A nanobody against a helix-turn-helix protein from Akkermansia glycaniphila

The site posed a problem of mixed chemistry. On a short stretch of helix and its neighbouring loops, nonpolar side chains sat among threonines, lysines and arginines. A binder had to cover the greasy parts without leaving polar groups buried and unpaired. The target was a helix-turn-helix protein from Akkermansia glycaniphila, possibly one domain of a longer chain. All structures and binding effects here were model predictions, not experimental findings.

Target sequence: MEQKRIGLNIIGENLRRIRKSKKWTQTALIAHCQIMGWQLSRESLAKVETGLRRVNDAEVCLFAKVLRCPIDALMEGADEFLLAVARHGPDVS

Starting nanobody: QVQLQESGGGLVQAGGSLRLSCAVSGITSSDYNMYWYRQAPGKQRELVAIIEPDGSTSYADSAKGRFTISRDNTKNTVYLQMDNLKPEDTAVYYCNADVSDTQYWGQGTQVTVSS

Structure prediction before any mutation:
Amino acid sequence: MEQKRIGLNIIGENLRRIRKSKKWTQTALIAHCQIMGWQLSRESLAKVETGLRRVNDAEVCLFAKVLRCPIDALMEGADEFLLAVARHGPDVS
Amino acid sequence: QVQLQESGGGLVQAGGSLRLSCAVSGITSSDYNMYWYRQAPGKQRELVAIIEPDGSTSYADSAKGRFTISRDNTKNTVYLQMDNLKPEDTAVYYCNADVSDTQYWGQGTQVTVSS
């Protein structure tokens, strides 16, 4: 029996895919975040893309805005993992 | 061997204008983003403006309405027109290109705005 690793967000793979389709490095995406006033570090972005960091609803909207893509594109293929990623309460360490 | 070379910095009085240039050599393509950053003494380097290959531009709030980024793809050169300069614009200005997963930086050009 193989188990898939459960990440802390549902958008990371799609975010990476869309960024790469634009031929943007992670630093390029960070530059676009920073210029709109969102001080996201490259390290935080790397964790988002690999599922090692939670992402809130405002951040999903900001990523979609930065990438000029629909929010649905970031959510694509997530249905199977929604319950595993969702959490009730503050136990996130 | 991609190289970026800034020019056009100098001393200018408040309210004046300068035009910075950044010449890119070692690559024949223009399919990459170009950036202007600046760093004042004792401060973190901050992004000022972005221009994308299609000509789309974005500006930091501190630059909006006063600075204009542009590019001439036939000369592989990016410009920063800075108008209505203020003493707080005093900084070393750097151009940056994001080419094929690698970032390239110029050496910087000093802009000093006197009151």
């Amino acid at each position: 029996m193989e188990q898939k690793r459960i990440g802390l967000n549902i958008i990371g793979e799609n975010l990476r895919r869309i960024r790469k389709s634009k031929k943007w490095t992670q630093t390029a995406l960070i530059a676009h975040c920073q210029i709109m006033g969102w001080q996201l570090s490259r390290e935080s972005l790397a964790k988002v893309e690999t599922g090692l960091r939670r992402v809130n609803d405002a951040e999903v909207c900001l990523f979609a805005k930065v990438l000029r893509c629909p929010i649905d594109a970031l959510m694509e293929g997530a249905d199977e993992f929604l319950l595993a990623v969702a959490r009730h309460g503050p136990d996130v360490s | 061997q991609v190289q970026l070379q800034e020019s056009g910095g100098g001393l200018v009085q408040a309210g004046g204008s300068l035009r910075l240039s950044c010449a890119v050599s070692g690559i024949t393509s223009s399919d990459y983003n170009m950036y202007w950053y600046r760093q004042a003494p004792g401060k973190q380097r901050e992004l000022v403006a972005i221009i994308e290959p299609d000509g789309s531009t974005s500006y930091a709030d501190s630059a909006k309405g006063r600075f204009t980024i542009s590019r001439d793809n036939t000369k592989n050169t990016v410009y920063l027109q800075m108008d209505n300069l203020k003493p707080e614009d005093t900084a070393v200005y750097y151009c940056n290109a994001d080419v094929s997963d690698t970032q390239y930086w110029g050496q910087g050009t000093q802009v000093t705005v006197s009151s």

Numbering ran sequentially along each chain, with no antibody scheme, and all mutations were in the binder. At the start, binder Y35, L47, I50 and S58 lay against the target helix carrying A31, H32 and I35. Binder D31 and E52 formed salt bridges with target K23 and R68, while binder D98 and Q103 met target T25 and T27. This sequence was the first working design.

Trial 1. I50Q and E52T, both in CDR2, made predicted binding far worse. I50 had covered target A31, H32 and I35, and E52 had paired with target R68, but the variant could not be placed reliably. A polar amide may have suited that largely nonpolar patch poorly, though the two mutations were not separated. Neither was kept.

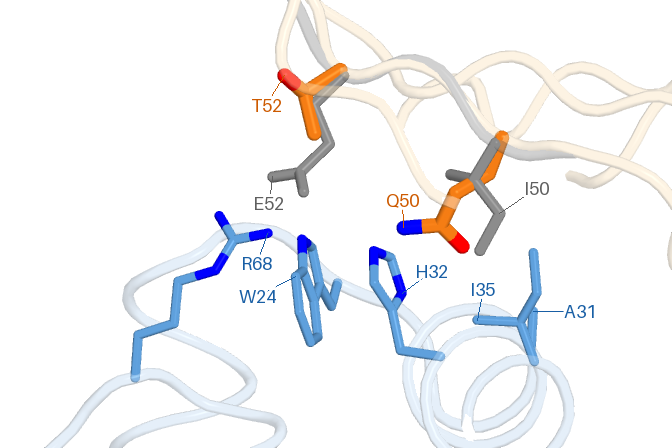
I50Q and E52T laid onto the earlier pose near target W24, A31, H32, I35 and R68, with old side chains gray, new ones orange and target residues blue. Only one of the repeated predictions is pictured each time, with dashes for its possible hydrogen bonds; the description keeps to bonds found in a majority of the models.

Trial 2. Taken alone, S58V in CDR2 was expected to bind about as tightly as the working design. Serine and valine both rested against target I35, so the extra nonpolar bulk apparently added little. S58 stayed.

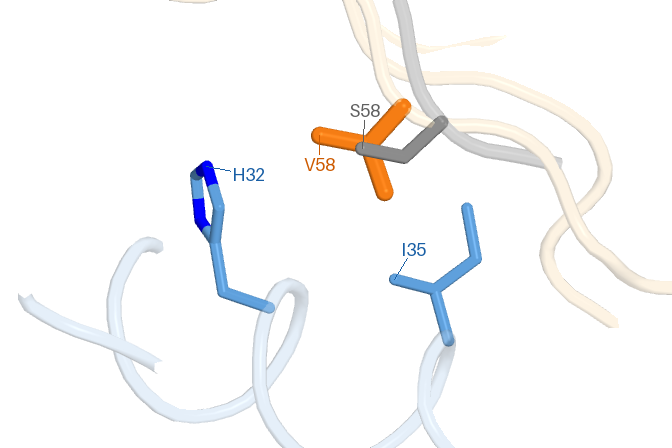
S58V beside target H32 and I35.

Trial 3. With E52T in CDR2 and S100D in CDR3, the binder was predicted to bind more readily. The pose shifted. T52 gave up glutamate's salt bridge to target R68, hydrogen-bonded to target W24 and nestled against W24 and H32. D100 only grazed target T25, where serine had made no steady contact. Binder N33 and Y35 gained contacts with target A28, and binder P53 with target K23, while binder S58 and Q103 loosened from target I35 and T27. The shorter threonine may have allowed closer seating, but the credit belonged to the pair. This became the working design.

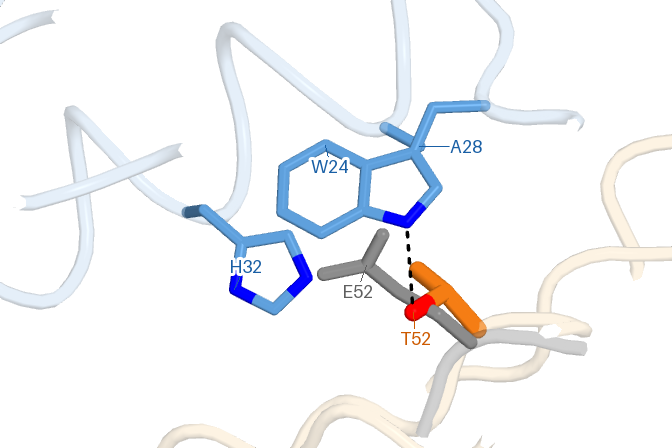
E52T near target W24, A28 and H32, with the old binder laid onto the new pose.

Trial 4. Q103H in CDR3, set against the working design, came out equivalent in the model. Histidine leaned on target T27, which glutamine had only brushed, but binder D98 lost its contact with the same residue. The exchange may have cancelled out, and Q103 stayed.

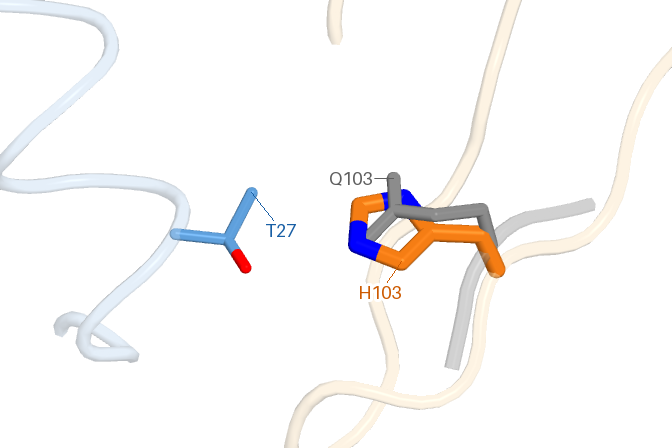
Q103H beside target T27.

Trial 5. D54F in CDR2 made the computed binding far worse. The aspartate had lain against target K22 and W24, forming a salt bridge with the lysine and a hydrogen bond with the tryptophan. Phenylalanine could supply neither bond and was much bulkier, which probably explained why no dependable pose emerged. D54 stayed.

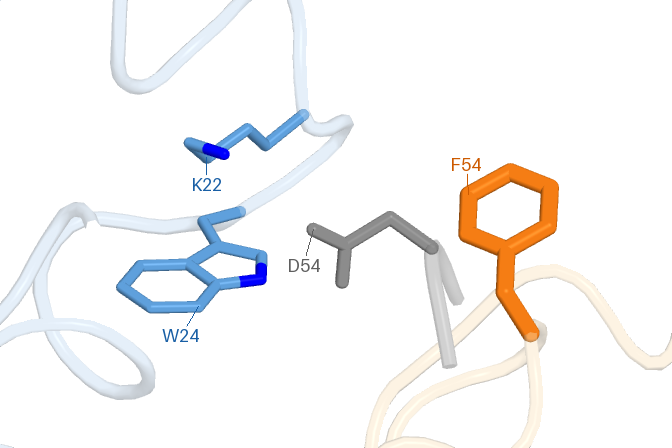
D54F near target K22 and W24.

Trial 6. The variant with P53D in CDR2 and D100S in CDR3 was expected to bind far less tightly. Proline had sat against target K23, whereas aspartate hardly reached it despite the opposite charge. Binder D31 also lost its salt bridge to K23. Position 100 skimmed target T25 either way. Losing proline's rigidity may have disturbed the loop, although the reversion at 100 could have contributed. Both were dropped.

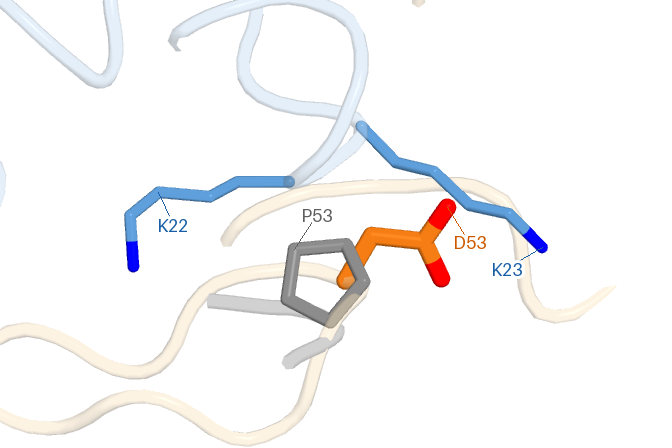
P53D near target K22 and K23.

Trial 7. Carrying T52E and D54S in CDR2, the binder was modelled as binding far less readily. The restored glutamate still touched target W24 and H32, but hydrogen-bonded to H32 instead of W24. S54 kept none of aspartate's contacts with target K22 and W24, and binder N33 and Y35 lost interactions with target A28. The two mutations together appeared to release the target's K22–W24 segment, and neither was kept.

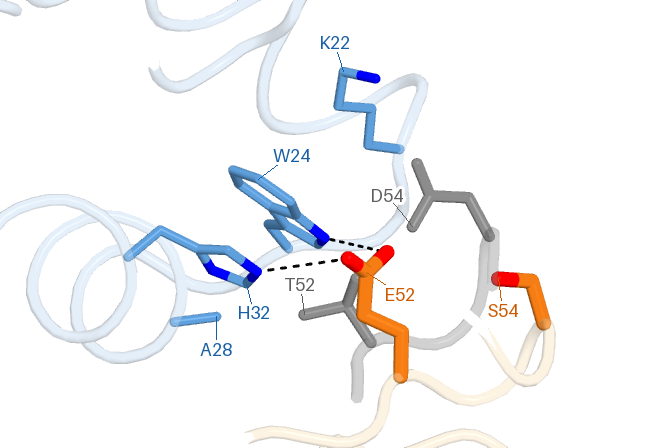
T52E and D54S near target K22, W24, A28 and H32.

Trial 8. Q103L in CDR3 was predicted to bind better than the working design. Leucine, like glutamine, made only glancing contact with target T27, though binder Y35 now settled against that residue. The contacts did not clearly explain the gain. L103 was carried forward into the working design.

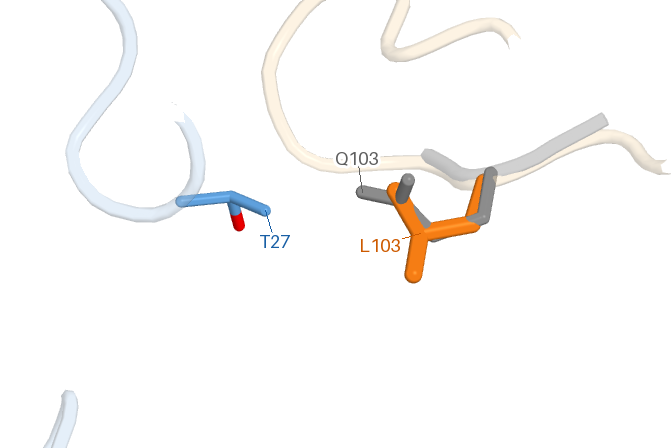
Q103L beside target T27.

Trial 9. D54N and S58R, both in CDR2, made predicted binding far worse. Asparagine, similar in size to aspartate but uncharged, held no steady target contact. S58, by then hydrogen-bonded to target H32 and R68, gave way to an arginine that kept the H32 bond and reached target I35, M36, K65 and V66. It also brought positive charge close to target R68. That repulsion, the lost salt bridge to target K22, or both may have outweighed the added contacts. Both mutations were dropped.

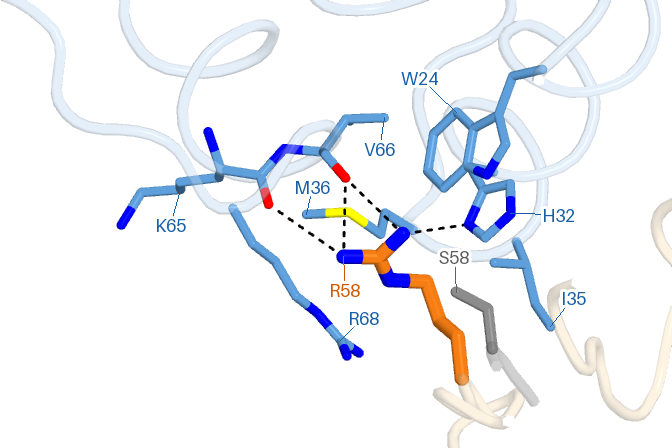
S58R among target W24, H32, I35, M36, K65, V66 and R68.

Trial 10. The I50M and T57S variant, again in CDR2, was expected to bind far less tightly. I50 had covered target A31, H32 and I35, and the backbone of T57 had hydrogen-bonded to target R68. The variant gave no trustworthy pose. Serine could in principle keep a backbone bond, so suspicion fell on the flexible methionine replacing a branched side chain, but this was not tested alone. Neither was kept.

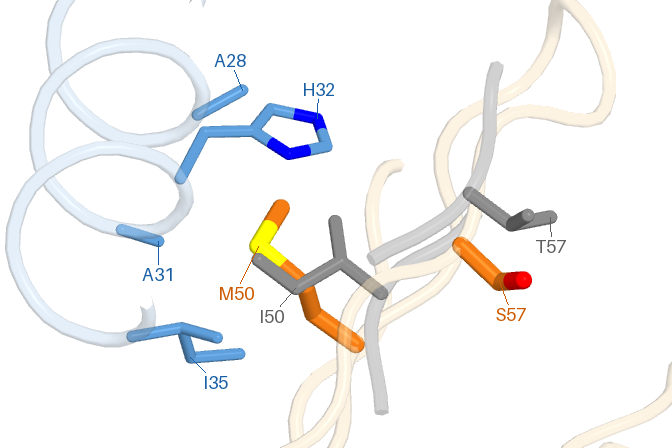
I50M and T57S near target A28, A31, H32 and I35.

Trial 11. With Y59I in CDR2, the binder was predicted to bind about as before. Both side chains only brushed target I35, suggesting a position at the rim of the interface. Y59 stayed.

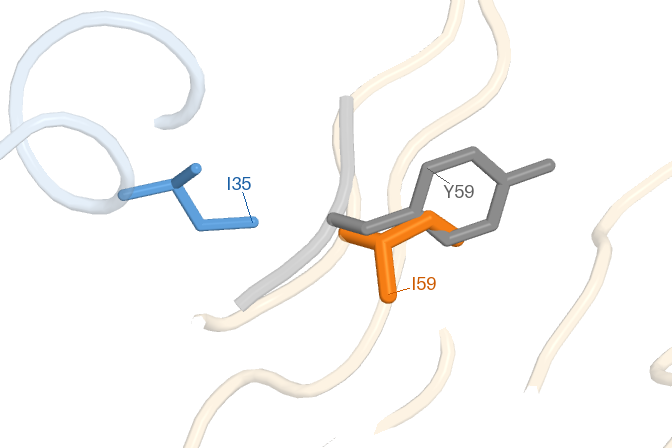
Y59I near target I35.

Trial 12. Y35H in CDR1 came out worse than the working design in the model. Tyrosine had spanned target T27, A28 and A31 and hydrogen-bonded to the backbone of A28. Histidine kept only the A31 contact, probably because the smaller ring lacked the reach. Y35 stayed.

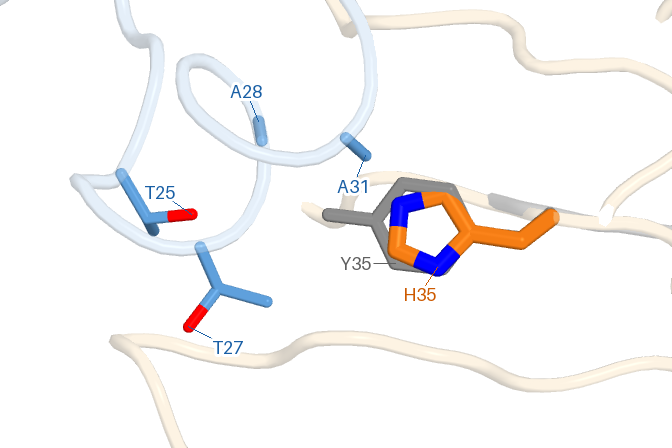
Y35H near target T25, T27, A28 and A31.

Trial 13. D31W and Y35R, both in CDR1, made the computed binding far worse. Tryptophan still lay against target K23 but could not form aspartate's salt bridge. Arginine touched target A31 and hydrogen-bonded to the backbone of T27, yet lost tyrosine's hold on A28. A charge pair and a flat aromatic cover had gone together, so their shares of the loss were unknown. Both mutations were dropped.

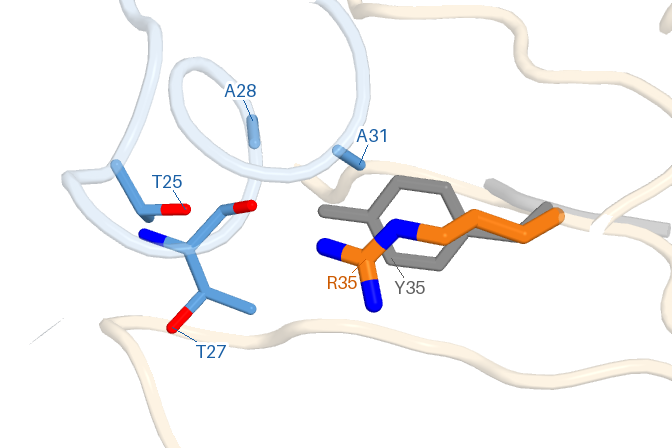
Y35R near target T25, T27, A28 and A31.

Trial 14. On its own, D100E in CDR3 was expected to bind about as tightly as the working design. Both acids just skimmed target T25, and the extra methylene found no new partner. D100 stayed.

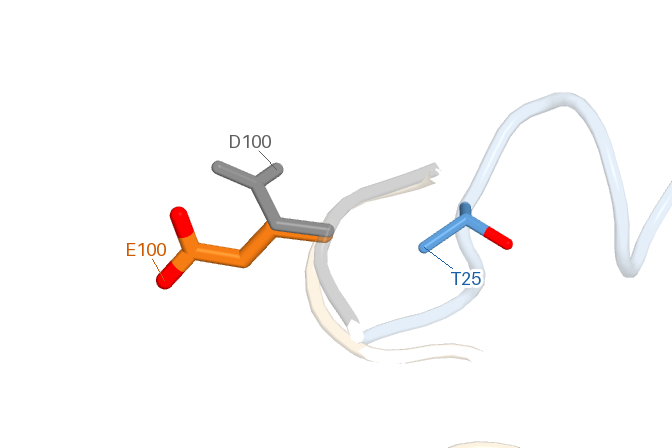
D100E beside target T25.

Trial 15. With S58A and Y59I in CDR2, predicted binding remained about the same. Alanine gave up serine's hydrogen bonds to target H32 and R68 and rested on target I35, which binder A60 no longer contacted. Position 59 remained marginal. The serine's bonds thus seemed dispensable, but the working design was left unchanged.

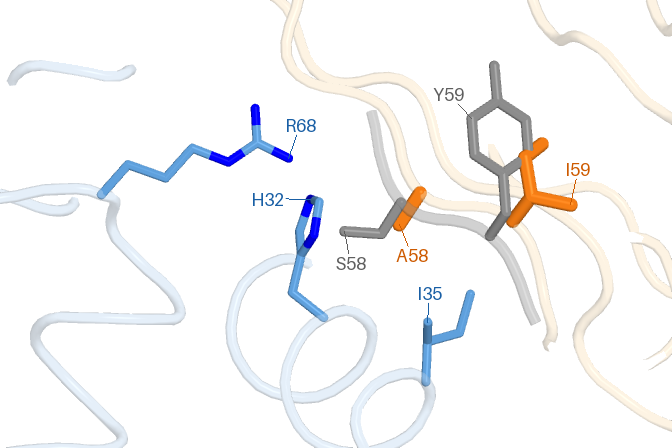
S58A and Y59I near target H32, I35 and R68.

Trial 16. T52R in CDR2 came out far worse than the working design in the model. Threonine had fitted against target W24 and hydrogen-bonded to it, whereas the arginine variant had no reliable placement. A long cation probably crowded this spot and may have been repelled by target R68. T52 stayed.

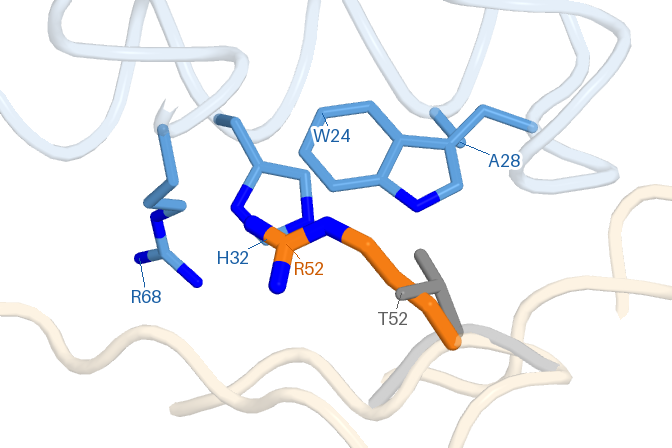
T52R laid onto the earlier pose near target W24, A28, H32 and R68.

The best design overall was that of trial 8, carrying E52T, S100D and Q103L. It was predicted to bind far better than the start, with moderate confidence in the modelled interface.

Final nanobody: QVQLQESGGGLVQAGGSLRLSCAVSGITSSDYNMYWYRQAPGKQRELVAIITPDGSTSYADSAKGRFTISRDNTKNTVYLQMDNLKPEDTAVYYCNADVDDTLYWGQGTQVTVSS

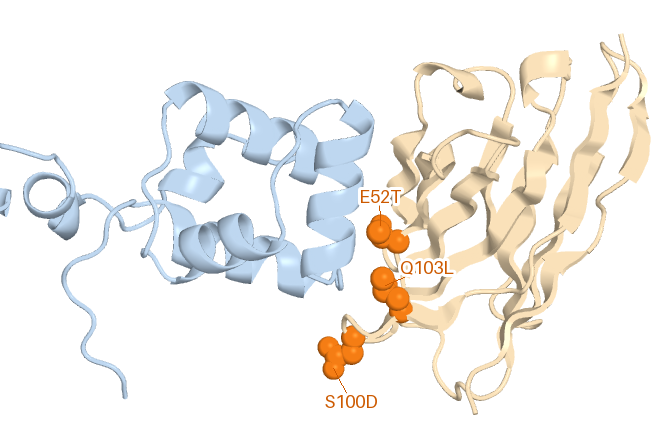
The final complex, with the target pale blue, the binder pale orange and side chains that differ from the start as orange spheres.

The predictions favored a binder that combined well-placed acids with close nonpolar cover. Binder D54 paired with target K22 and bonded to W24, D31 paired with target K23, and D101 paired with target R42. Compact T52 fitted against target W24, and P53 against K23. Binder Y35 supplied a long aromatic side chain across target T27, A28 and A31, while I50 and L47 covered target A31 and I35. Binder N33 and D98 hydrogen-bonded to target T25. Support was most direct for T52, D54 and Y35, each of which was mutated alone. D31, I50 and P53 were changed only in pairs, and N33, L47, D98 and D101 not at all.

At the edges, the predictions favored leucine over glutamine at binder position 103, and tolerated small residues at 58, isoleucine at 59 and either acid at 100. They argued against removing the acid at 54, replacing the tyrosine at 35 or putting arginine at 52. Less directly, they cautioned against altering I50, P53 or D31, or bringing positive charge close to target R68.